# A nanobody against a SPOR domain-containing protein from Longispora fulva

The target, a SPOR domain-containing protein from Longispora fulva: MTEIARFWNGRLDDAARAEVFIRRHPNGTFEVQATVAGKNRLVEHLTRQRAEALAAALTAGSGWRRVAPARLSR

The starting nanobody, numbered sequentially: QVQLQESGGGLVQPGGSLRLSCAASGTDISENFMGWYRQAPGKERELVASINPRGITVYAESVEGRFTISRDNVKNTLYLQMNSLKPEDTAMYYCRDFFGPSWGQGTQVTVSS

This is the structural model for those sequences.
């Protein structure tokens, strides 16, 4: 499973901090996860297009920024 | 305290229509990422439709073209218009802020031949 995008709402305090992730599964499906105050929300079994649309909709508010996804070491 | 109350479910024939409502209190739904979810017996809950504060909508592939999410910001109410209903749409339907803490009781939709 590969993280292909990561977003952060720009908040530093734990109670307001939120992140959104897009991940690709080996079977070619995608997931979107949101983490809010340490709690996760997950939507699975998406196409790439729908995963990207969902993540864009989730992160459309002010303060959201795309950040570098986790990299696999060589 | 945020409260969400779903209504409008029922028994309908294939090809029929229903409109679900979700009355909200304790939050302004125009500021939230609101969605409709469903859970059929023996299946995981799935996101069916969503609307963000800017009015951008996203639909599950299985319902695109048949379902429409909308909101009335004056009444603070979220809607799901369901057209061309199929037996596979049979499920308990829930409204929820995507980032919210818990599930409500939901409203049952049953599409039977």
């Amino acid at each position: 499973m590969t993280e292909i995008a990561r977003f952060w709402n720009g908040r530093l305090d734990d109670a307001a901090r939120a992140e959104v992730f897009i991940r690709r599964h080996p079977n070619g499906t995608f997931e979107v996860q949101a983490t809010v105050a340490g709690k996760n929300r997950l939507v699975e079994h998406l196409t790439r297009q729908r995963a990207e649309a969902l993540a864009a909709a989730l992160t459309a508010g002010s303060g959201w920024r795309r950040v570098a996804p986790a990299r696999l070491s060589r | 305290q945020v409260q969400l109350q779903e209504s409008g479910g029922g028994l309908v024939q294939p090809g029929g229509s229903l409109r679900l409502s979700c009355a909200a209190s304790g939050t302004d739904i125009s500021e939230n990422f609101m969605g409709w979810y469903r859970q059929a017996p023996g299946k995981e809950r799935e996101l069916v439709a969503s609307i963000n504060p800017r009015g951008i909508t996203v639909y599950a592939e299985s319902v695109e073209g048949r379902f429409t999410i909308s909101r009335d910001n004056v009444k603070n109410t979220l809607y799901l218009q369901m057209n061309s209903l199929k037996p596979e749409d049979t499920a308990m339907y829930y409204c929820r802020d995507f980032f919210g803490p818990s599930w409500g009781q939901g409203t049952q939709v049953t599409v039977s031949s």

All structures and binding effects described here, however plausible, are computed rather than measured.

## CDR2 and the target helix

In round 1, when valine 58 to tryptophan is introduced into the starting nanobody, predicted binding improves greatly. In CDR2, Val58 rests against Ala53 and Leu54 of the target helix. Tryptophan keeps those contacts, reaches the target's Leu46 and Arg50, and donates a hydrogen bond to the Arg50 backbone. Its broad ring and polar NH probably both contribute. This design becomes the parent, the best so far and the basis for further mutations.

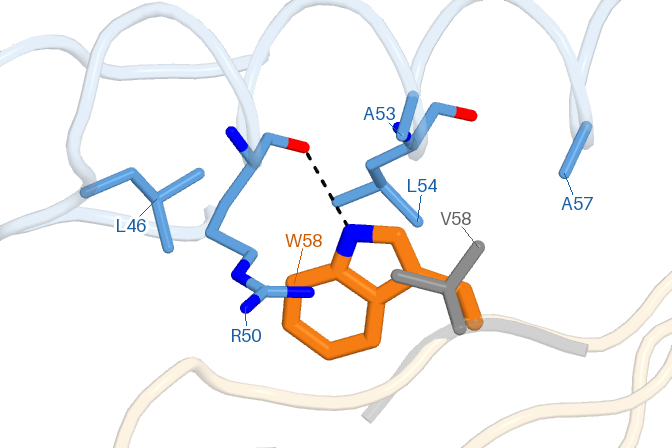
Valine 58 to tryptophan, with the old side chain gray, the new one orange, and target Leu46, Arg50, Ala53, Leu54 and Ala57 blue. In every panel, a dashed line is a polar contact in that particular model; some don't hold up in repeat predictions, and the text doesn't count them.

## Aromatic and charged side chains of CDR3 and CDR2

For round 2, consider phenylalanine 98 to asparagine, which is predicted to worsen binding sharply. This CDR3 ring lies among the target's Ala34, Arg41, Val43 and Leu58, while its backbone hydrogen-bonds to Arg41. The variant has no reliable modelled placement, plausibly because a small amide is a poor cover for this mostly nonpolar patch.

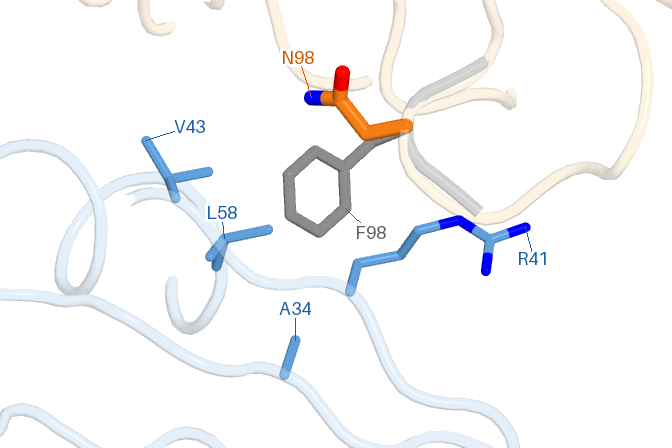
Phenylalanine 98 to asparagine, overlaid on the parent's pose, with target Ala34, Arg41, Val43 and Leu58.

Incorporating tryptophan 58 to tyrosine in round 3 is expected to reduce affinity greatly, and the binding mode becomes uncertain. Tyrosine is aromatic too, but its ring is smaller and its hydrogen-bond donor points elsewhere. It may be unable to span the target's Leu46, Ala53 and Leu54 while also bonding to the Arg50 backbone.

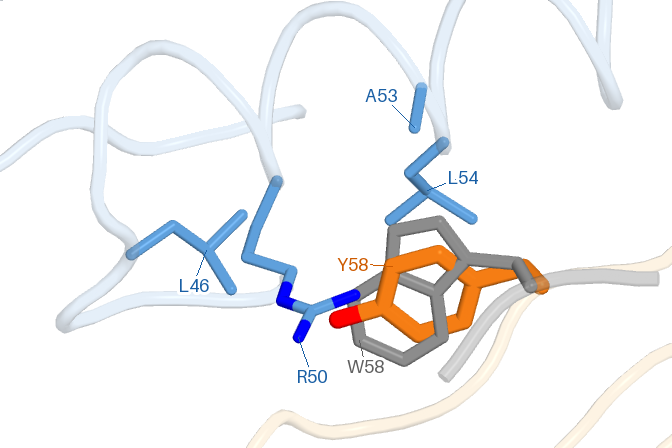
Tryptophan 58 to tyrosine beside target Leu46, Arg50, Ala53 and Leu54.

In round 4, phenylalanine 99 to valine markedly weakens predicted binding. Phe99 in CDR3 bridges the target's strand residues Ala34 and Val36 and its helix residue Leu58. No dependable complex emerges with valine, which is hydrophobic but probably too short to make that bridge.

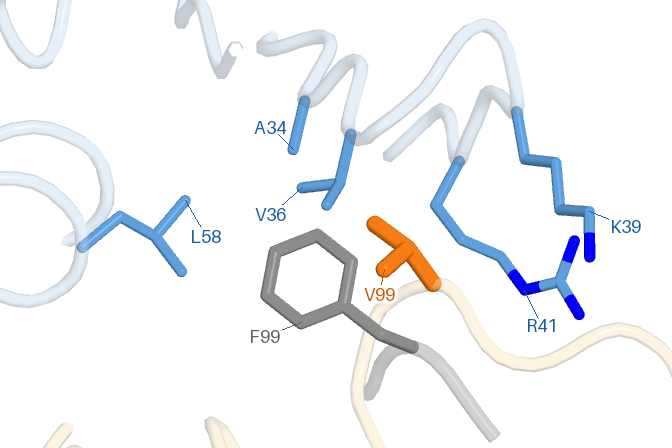
Phenylalanine 99 to valine with target Ala34, Val36, Lys39, Arg41 and Leu58.

When arginine 96 to tyrosine enters the parent in round 5, predicted binding declines steeply and the nanobody's position is unresolved. Arg96 of CDR3 touches the target's Arg41, so removing one of these neighboring positive charges might seem helpful. The contacts do not explain the loss, though Arg96 may support the shape of its loop.

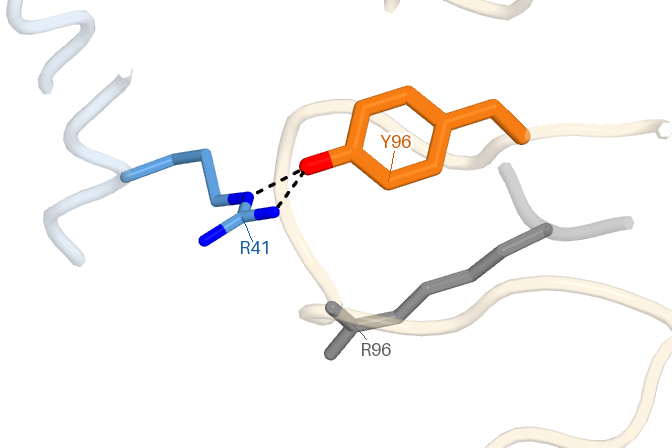
Arginine 96 to tyrosine next to target Arg41.

## The edges of the interface

For round 6, consider glutamate 31 to arginine together with arginine 54 to lysine, a pair predicted to improve binding. Position 31 in CDR1 makes no lasting target contact with either side chain. In CDR2, Lys54 preserves the arginine's hydrogen bond to the backbone of the target's Ala60 and also nestles against that residue. The closer fit or the altered overall charge could matter, but neither mutation is tested alone. Both pass into the new parent.

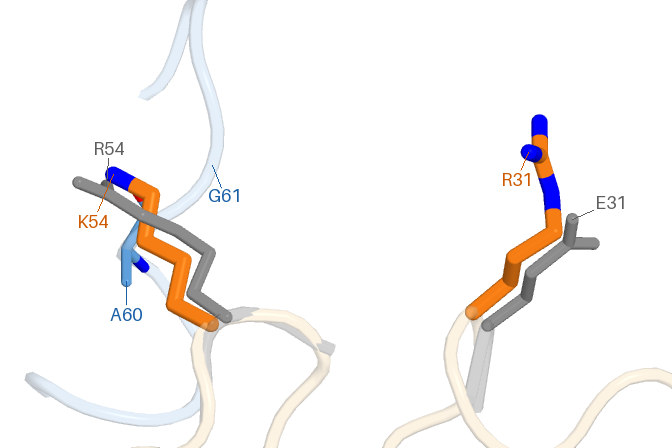
Arginine 54 to lysine and glutamate 31 to arginine, with target Ala60 and Gly61.

Incorporating proline 101 to leucine in round 7 is predicted to reduce affinity. Pro101 of CDR3 only grazes the target's Arg41, and leucine merely brushes Arg41 and Lys39. The contacts say little about the decline, but proline's rigidity may help hold the loop in shape.

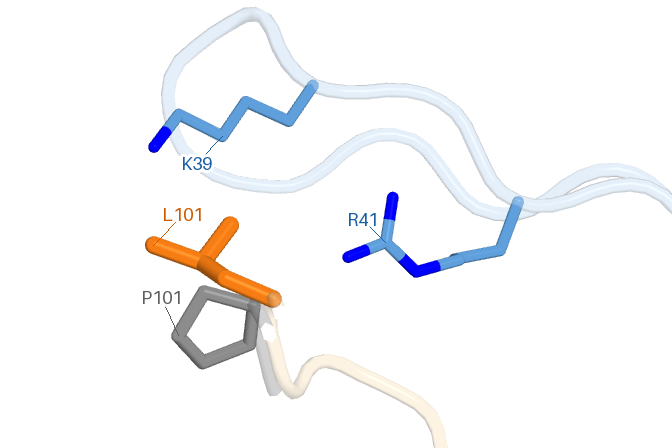
Proline 101 to leucine near target Lys39 and Arg41.

## Contacts with the helix and the strands

In round 8, asparagine 52 to methionine greatly weakens modelled binding, leaving no trustworthy arrangement of the partners. Asn52 in CDR2 hydrogen-bonds to the backbone of Ala57 in the target helix. Methionine has no side-chain donor, so losing that bond is a likely cause.

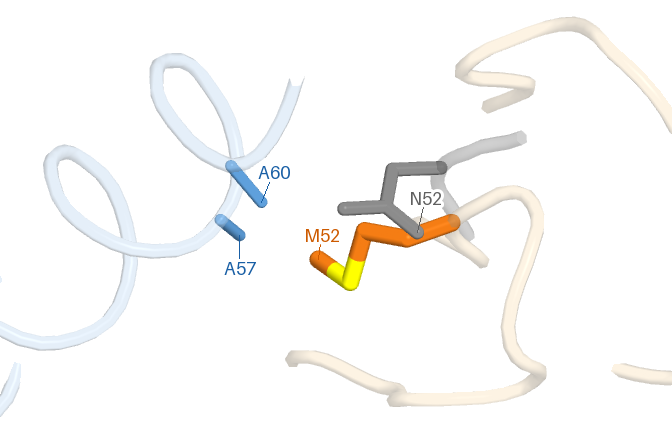
Asparagine 52 to methionine beside target Ala57 and Ala60.

When phenylalanine 99 to arginine is introduced in round 9, predicted binding falls steeply, and the variant cannot be placed with any certainty. Arginine has the length that valine lacks, but it would bring a charge to the target's nonpolar Ala34, Val36 and Leu58, close to Arg41. Together, the substitutions suggest a need for both bulk and hydrophobicity.

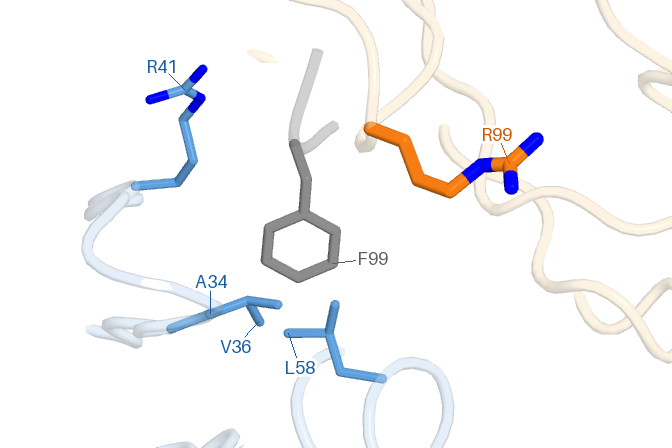
Phenylalanine 99 to arginine, overlaid on the parent's pose, with target Ala34, Val36, Arg41 and Leu58.

For round 10, consider phenylalanine 98 to leucine, which is expected to worsen binding greatly. As with asparagine, no clear binding mode is found. Hydrophobicity alone therefore seems insufficient: a flat ring may fit between the target's Arg41, Val43 and Leu58 in a way that a branched chain cannot.

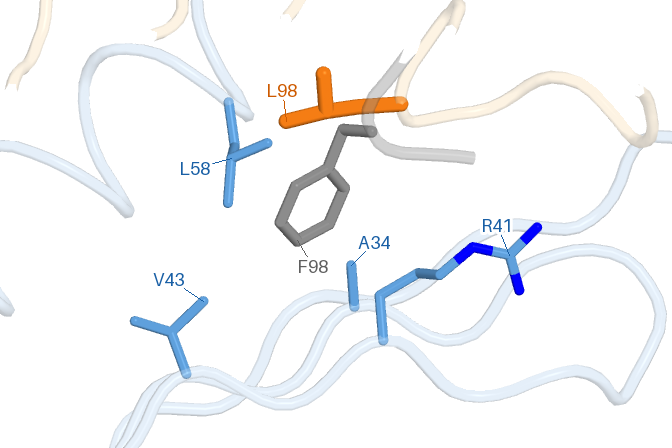
Phenylalanine 98 to leucine among target Ala34, Arg41, Val43 and Leu58.

Incorporating tyrosine 59 to glutamine in round 11 leaves predicted affinity about the same. This CDR2 residue hydrogen-bonds to the target's Arg50 through its own backbone, and glutamine does likewise, which probably explains the tolerance. The parent keeps Tyr59.

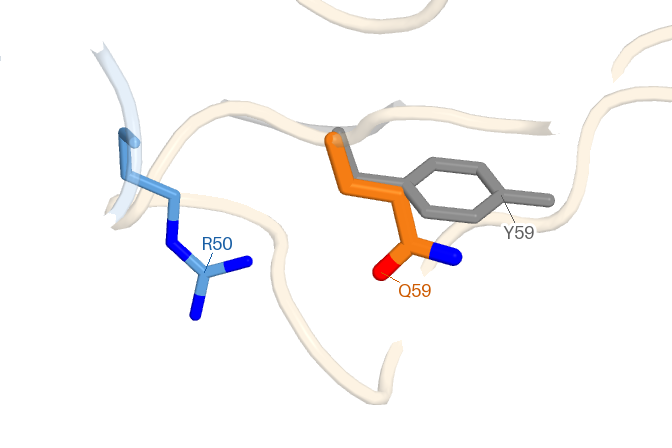
Tyrosine 59 to glutamine beside target Arg50.

In round 12, phenylalanine 33 to tyrosine with phenylalanine 98 to tyrosine severely weakens predicted binding and leaves the complex ill defined. Phe33 of CDR1 leans on the target's Leu54, Ala57 and Leu58, and Phe98 shares Leu58 with it. Each mutation adds a hydroxyl that may be costly to bury, but this round cannot separate their effects.

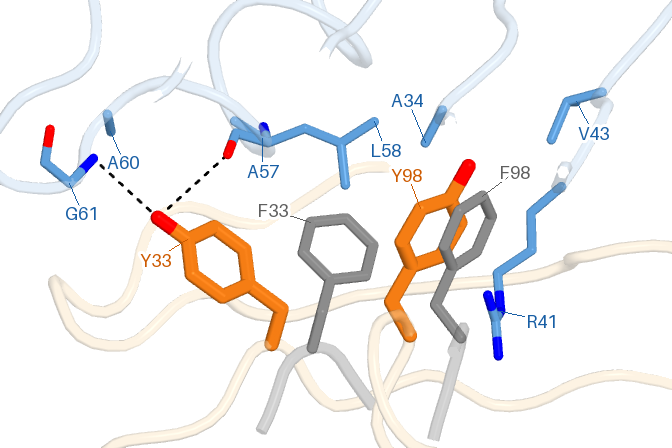
Phenylalanine 33 and phenylalanine 98, each changed to tyrosine, with target Ala34, Arg41, Val43, Ala57, Leu58, Ala60 and Gly61.

When glycine 100 to aspartate is introduced in round 13, predicted binding declines. An acid near the target's Arg41 looks attractive, yet the backbone hydrogen bond from this CDR3 glycine to Arg41 disappears, and aspartate makes only glancing contact. Glycine may permit a backbone geometry that aspartate disfavors.

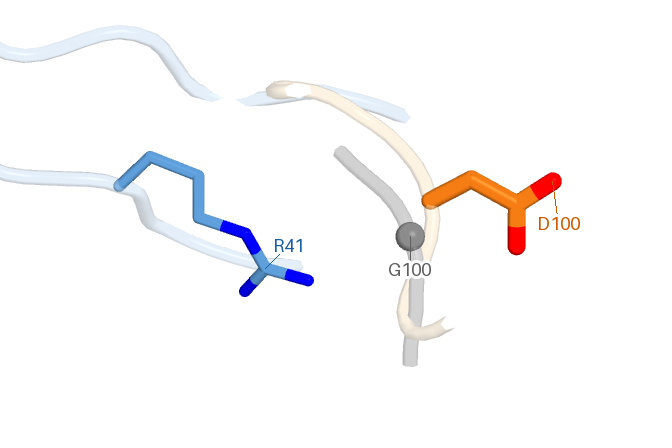
Glycine 100 to aspartate next to target Arg41.

For round 14, consider asparagine 52 to phenylalanine combined with phenylalanine 98 to tyrosine, which is predicted to worsen binding drastically. The model yields no credible placement. Phe52 cannot supply asparagine's hydrogen bond to the target's Ala57, and Tyr98 brings a hydroxyl to the patch around the target's Val43 and Leu58. Either or both could be responsible.

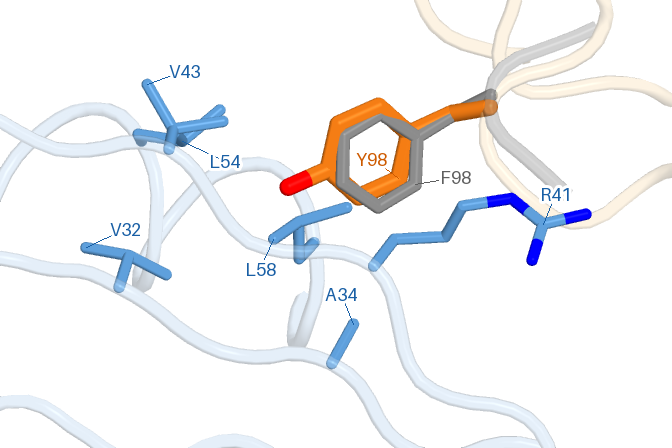
Phenylalanine 98 to tyrosine with target Val32, Ala34, Arg41, Val43, Leu54 and Leu58.

Incorporating tryptophan 58 to valine and proline 101 to tyrosine in round 15 is expected to reduce affinity greatly, with the nanobody's orientation left in doubt. Returning to valine undoes round 1, presumably giving up the reach to the target's Leu46 and the bond to the Arg50 backbone. Replacing the proline near the target's Arg41 may add to the cost, but its share is unknown.

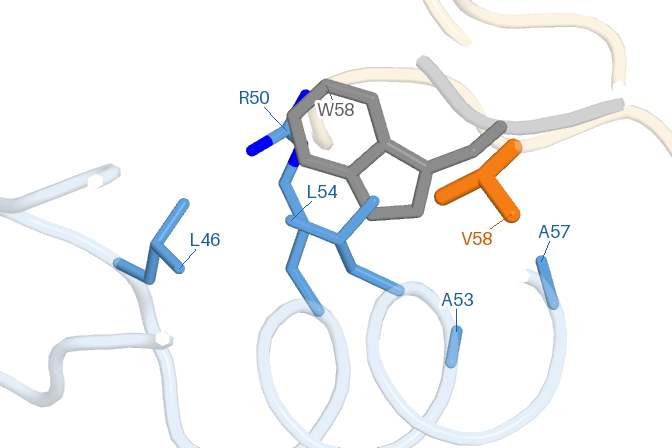
Tryptophan 58 to valine beside target Leu46, Arg50, Ala53, Leu54 and Ala57.

## Around the target's Leu54, Ala57 and Leu58

In round 16, serine 50 to leucine strengthens predicted binding. Ser50 of CDR2 just skims the target's Leu54, whereas leucine lightly touches Leu54, Ala57 and Leu58. Meanwhile, the nanobody's Phe33 loses contact with Leu54 and Ala57, and its Glu64 no longer presses against the target's Arg50, although they form a salt bridge. The contacts show no obvious net gain, but a nonpolar side chain may suit this face of the helix better than a hydroxyl. Leu50 joins the parent.

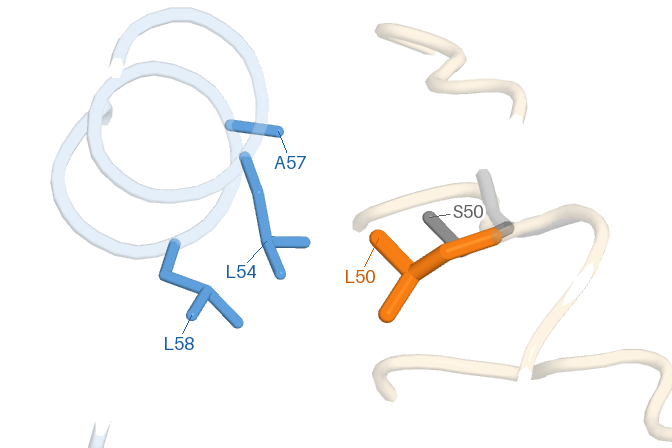
Serine 50 to leucine facing target Leu54, Ala57 and Leu58.

When phenylalanine 98 to tyrosine is introduced alone in round 17, predicted binding declines. Tyrosine keeps the backbone hydrogen bond to the target's Arg41 and the contacts with Arg41 and Leu58, but loses Val43. In the nanobody framework, Glu64 takes over close contact with the target's Arg50 from Glu61. The hydroxyl seems to disturb the ring's fit. The drop is milder than in rounds 12 and 14, though those use a different parent.

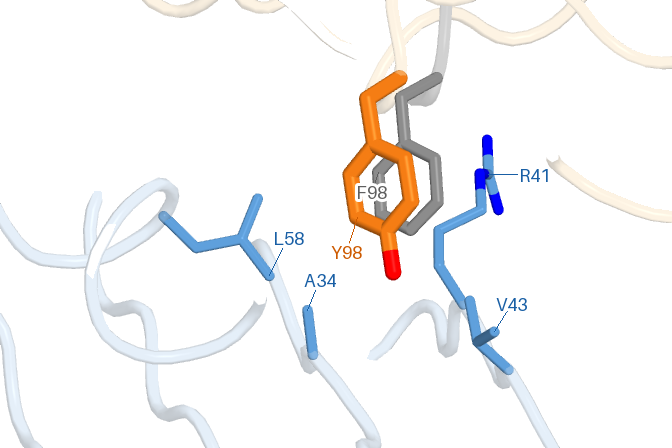
Phenylalanine 98 to tyrosine among target Ala34, Arg41, Val43 and Leu58.

For round 18, consider isoleucine 56 to alanine with tryptophan 58 to leucine, a pair expected to worsen binding greatly. No well-supported complex results. Ile56 of CDR2 sits at the fringe of the target's Ala57 and Ala60, while Trp58 covers Leu46, Ala53 and Leu54 and bonds to the Arg50 backbone. Earlier rounds make the missing tryptophan the likelier cause, but the effects are not separated.

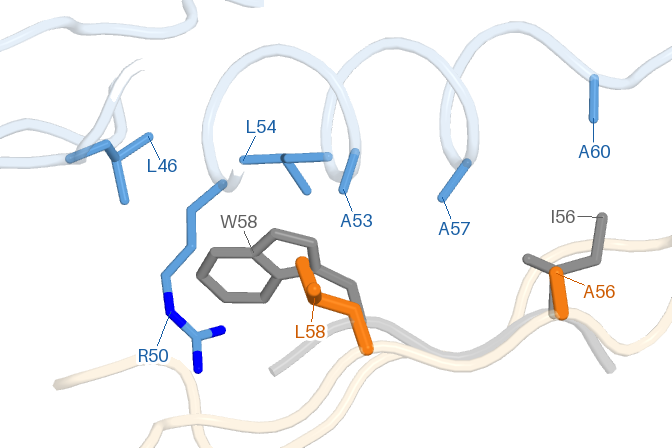
Tryptophan 58 to leucine and isoleucine 56 to alanine, with target Leu46, Arg50, Ala53, Leu54, Ala57 and Ala60.

Incorporating asparagine 52 to arginine in round 19 is predicted to reduce affinity. Arginine retains the hydrogen bond to the backbone of the target's Ala57 and lies against Ala57 and Ala60. However, the nanobody's Lys54 loses both its hydrogen bond and its close fit to Ala60. The long, positive side chain appears to displace its neighbor, so new contacts at one position come at the expense of another.

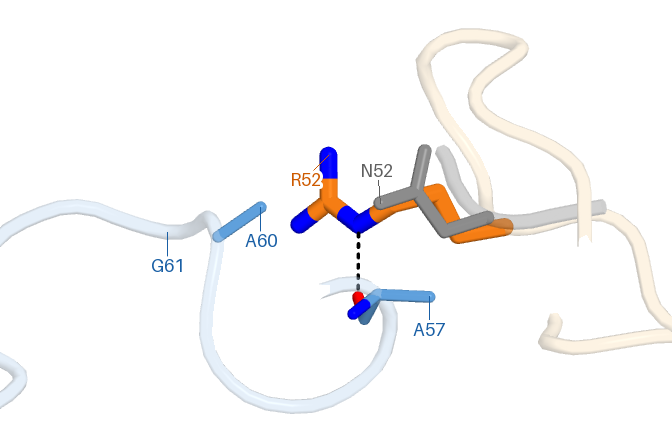
Asparagine 52 to arginine beside target Ala57, Ala60 and Gly61.

## The whole interface

The best design comes from round 16 and carries glutamate 31 to arginine, serine 50 to leucine, arginine 54 to lysine and valine 58 to tryptophan. Its interface is modelled with confidence, and its predicted binding is far better than that of the starting nanobody.

Its sequence: QVQLQESGGGLVQPGGSLRLSCAASGTDISRNFMGWYRQAPGKERELVALINPKGITWYAESVEGRFTISRDNVKNTLYLQMNSLKPEDTAMYYCRDFFGPSWGQGTQVTVSS

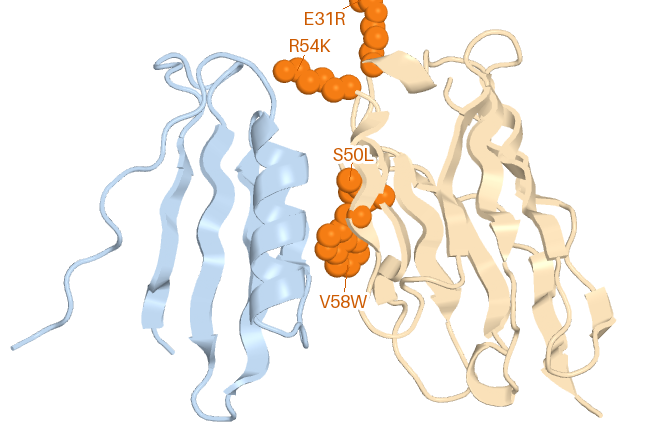
The final complex, with the target pale blue, the nanobody pale orange, and side chains that differ from the start as orange spheres.

Along the target helix, the predictions favor tryptophan at nanobody position 58, combining a broad nonpolar surface with a hydrogen bond to the target backbone. They also favor a compact donor, asparagine, at 52 and leucine over serine at 50. The nanobody's Lys54 bonds to the target's Ala60, although its benefit is known only jointly with Arg31. Framework residues Glu61 and Glu64 meet the target's Arg50, and position 59, which acts through its backbone, accepts glutamine as well as tyrosine.

Across the target's strands and the adjoining Leu58, the predictions favor phenylalanines at nanobody positions 98 and 99, with Phe33 alongside. Backbone hydrogen bonds from positions 98 to 100 engage the target's Arg41, and Arg96, Gly100 and Pro101 each fare better than the replacements tried. The predictions argue against shrinking the main aromatic side chains, putting polar or charged groups on the nonpolar patch, and crowding position 52. They also caution against adding an acid or removing a base simply because the target's Arg41 is nearby.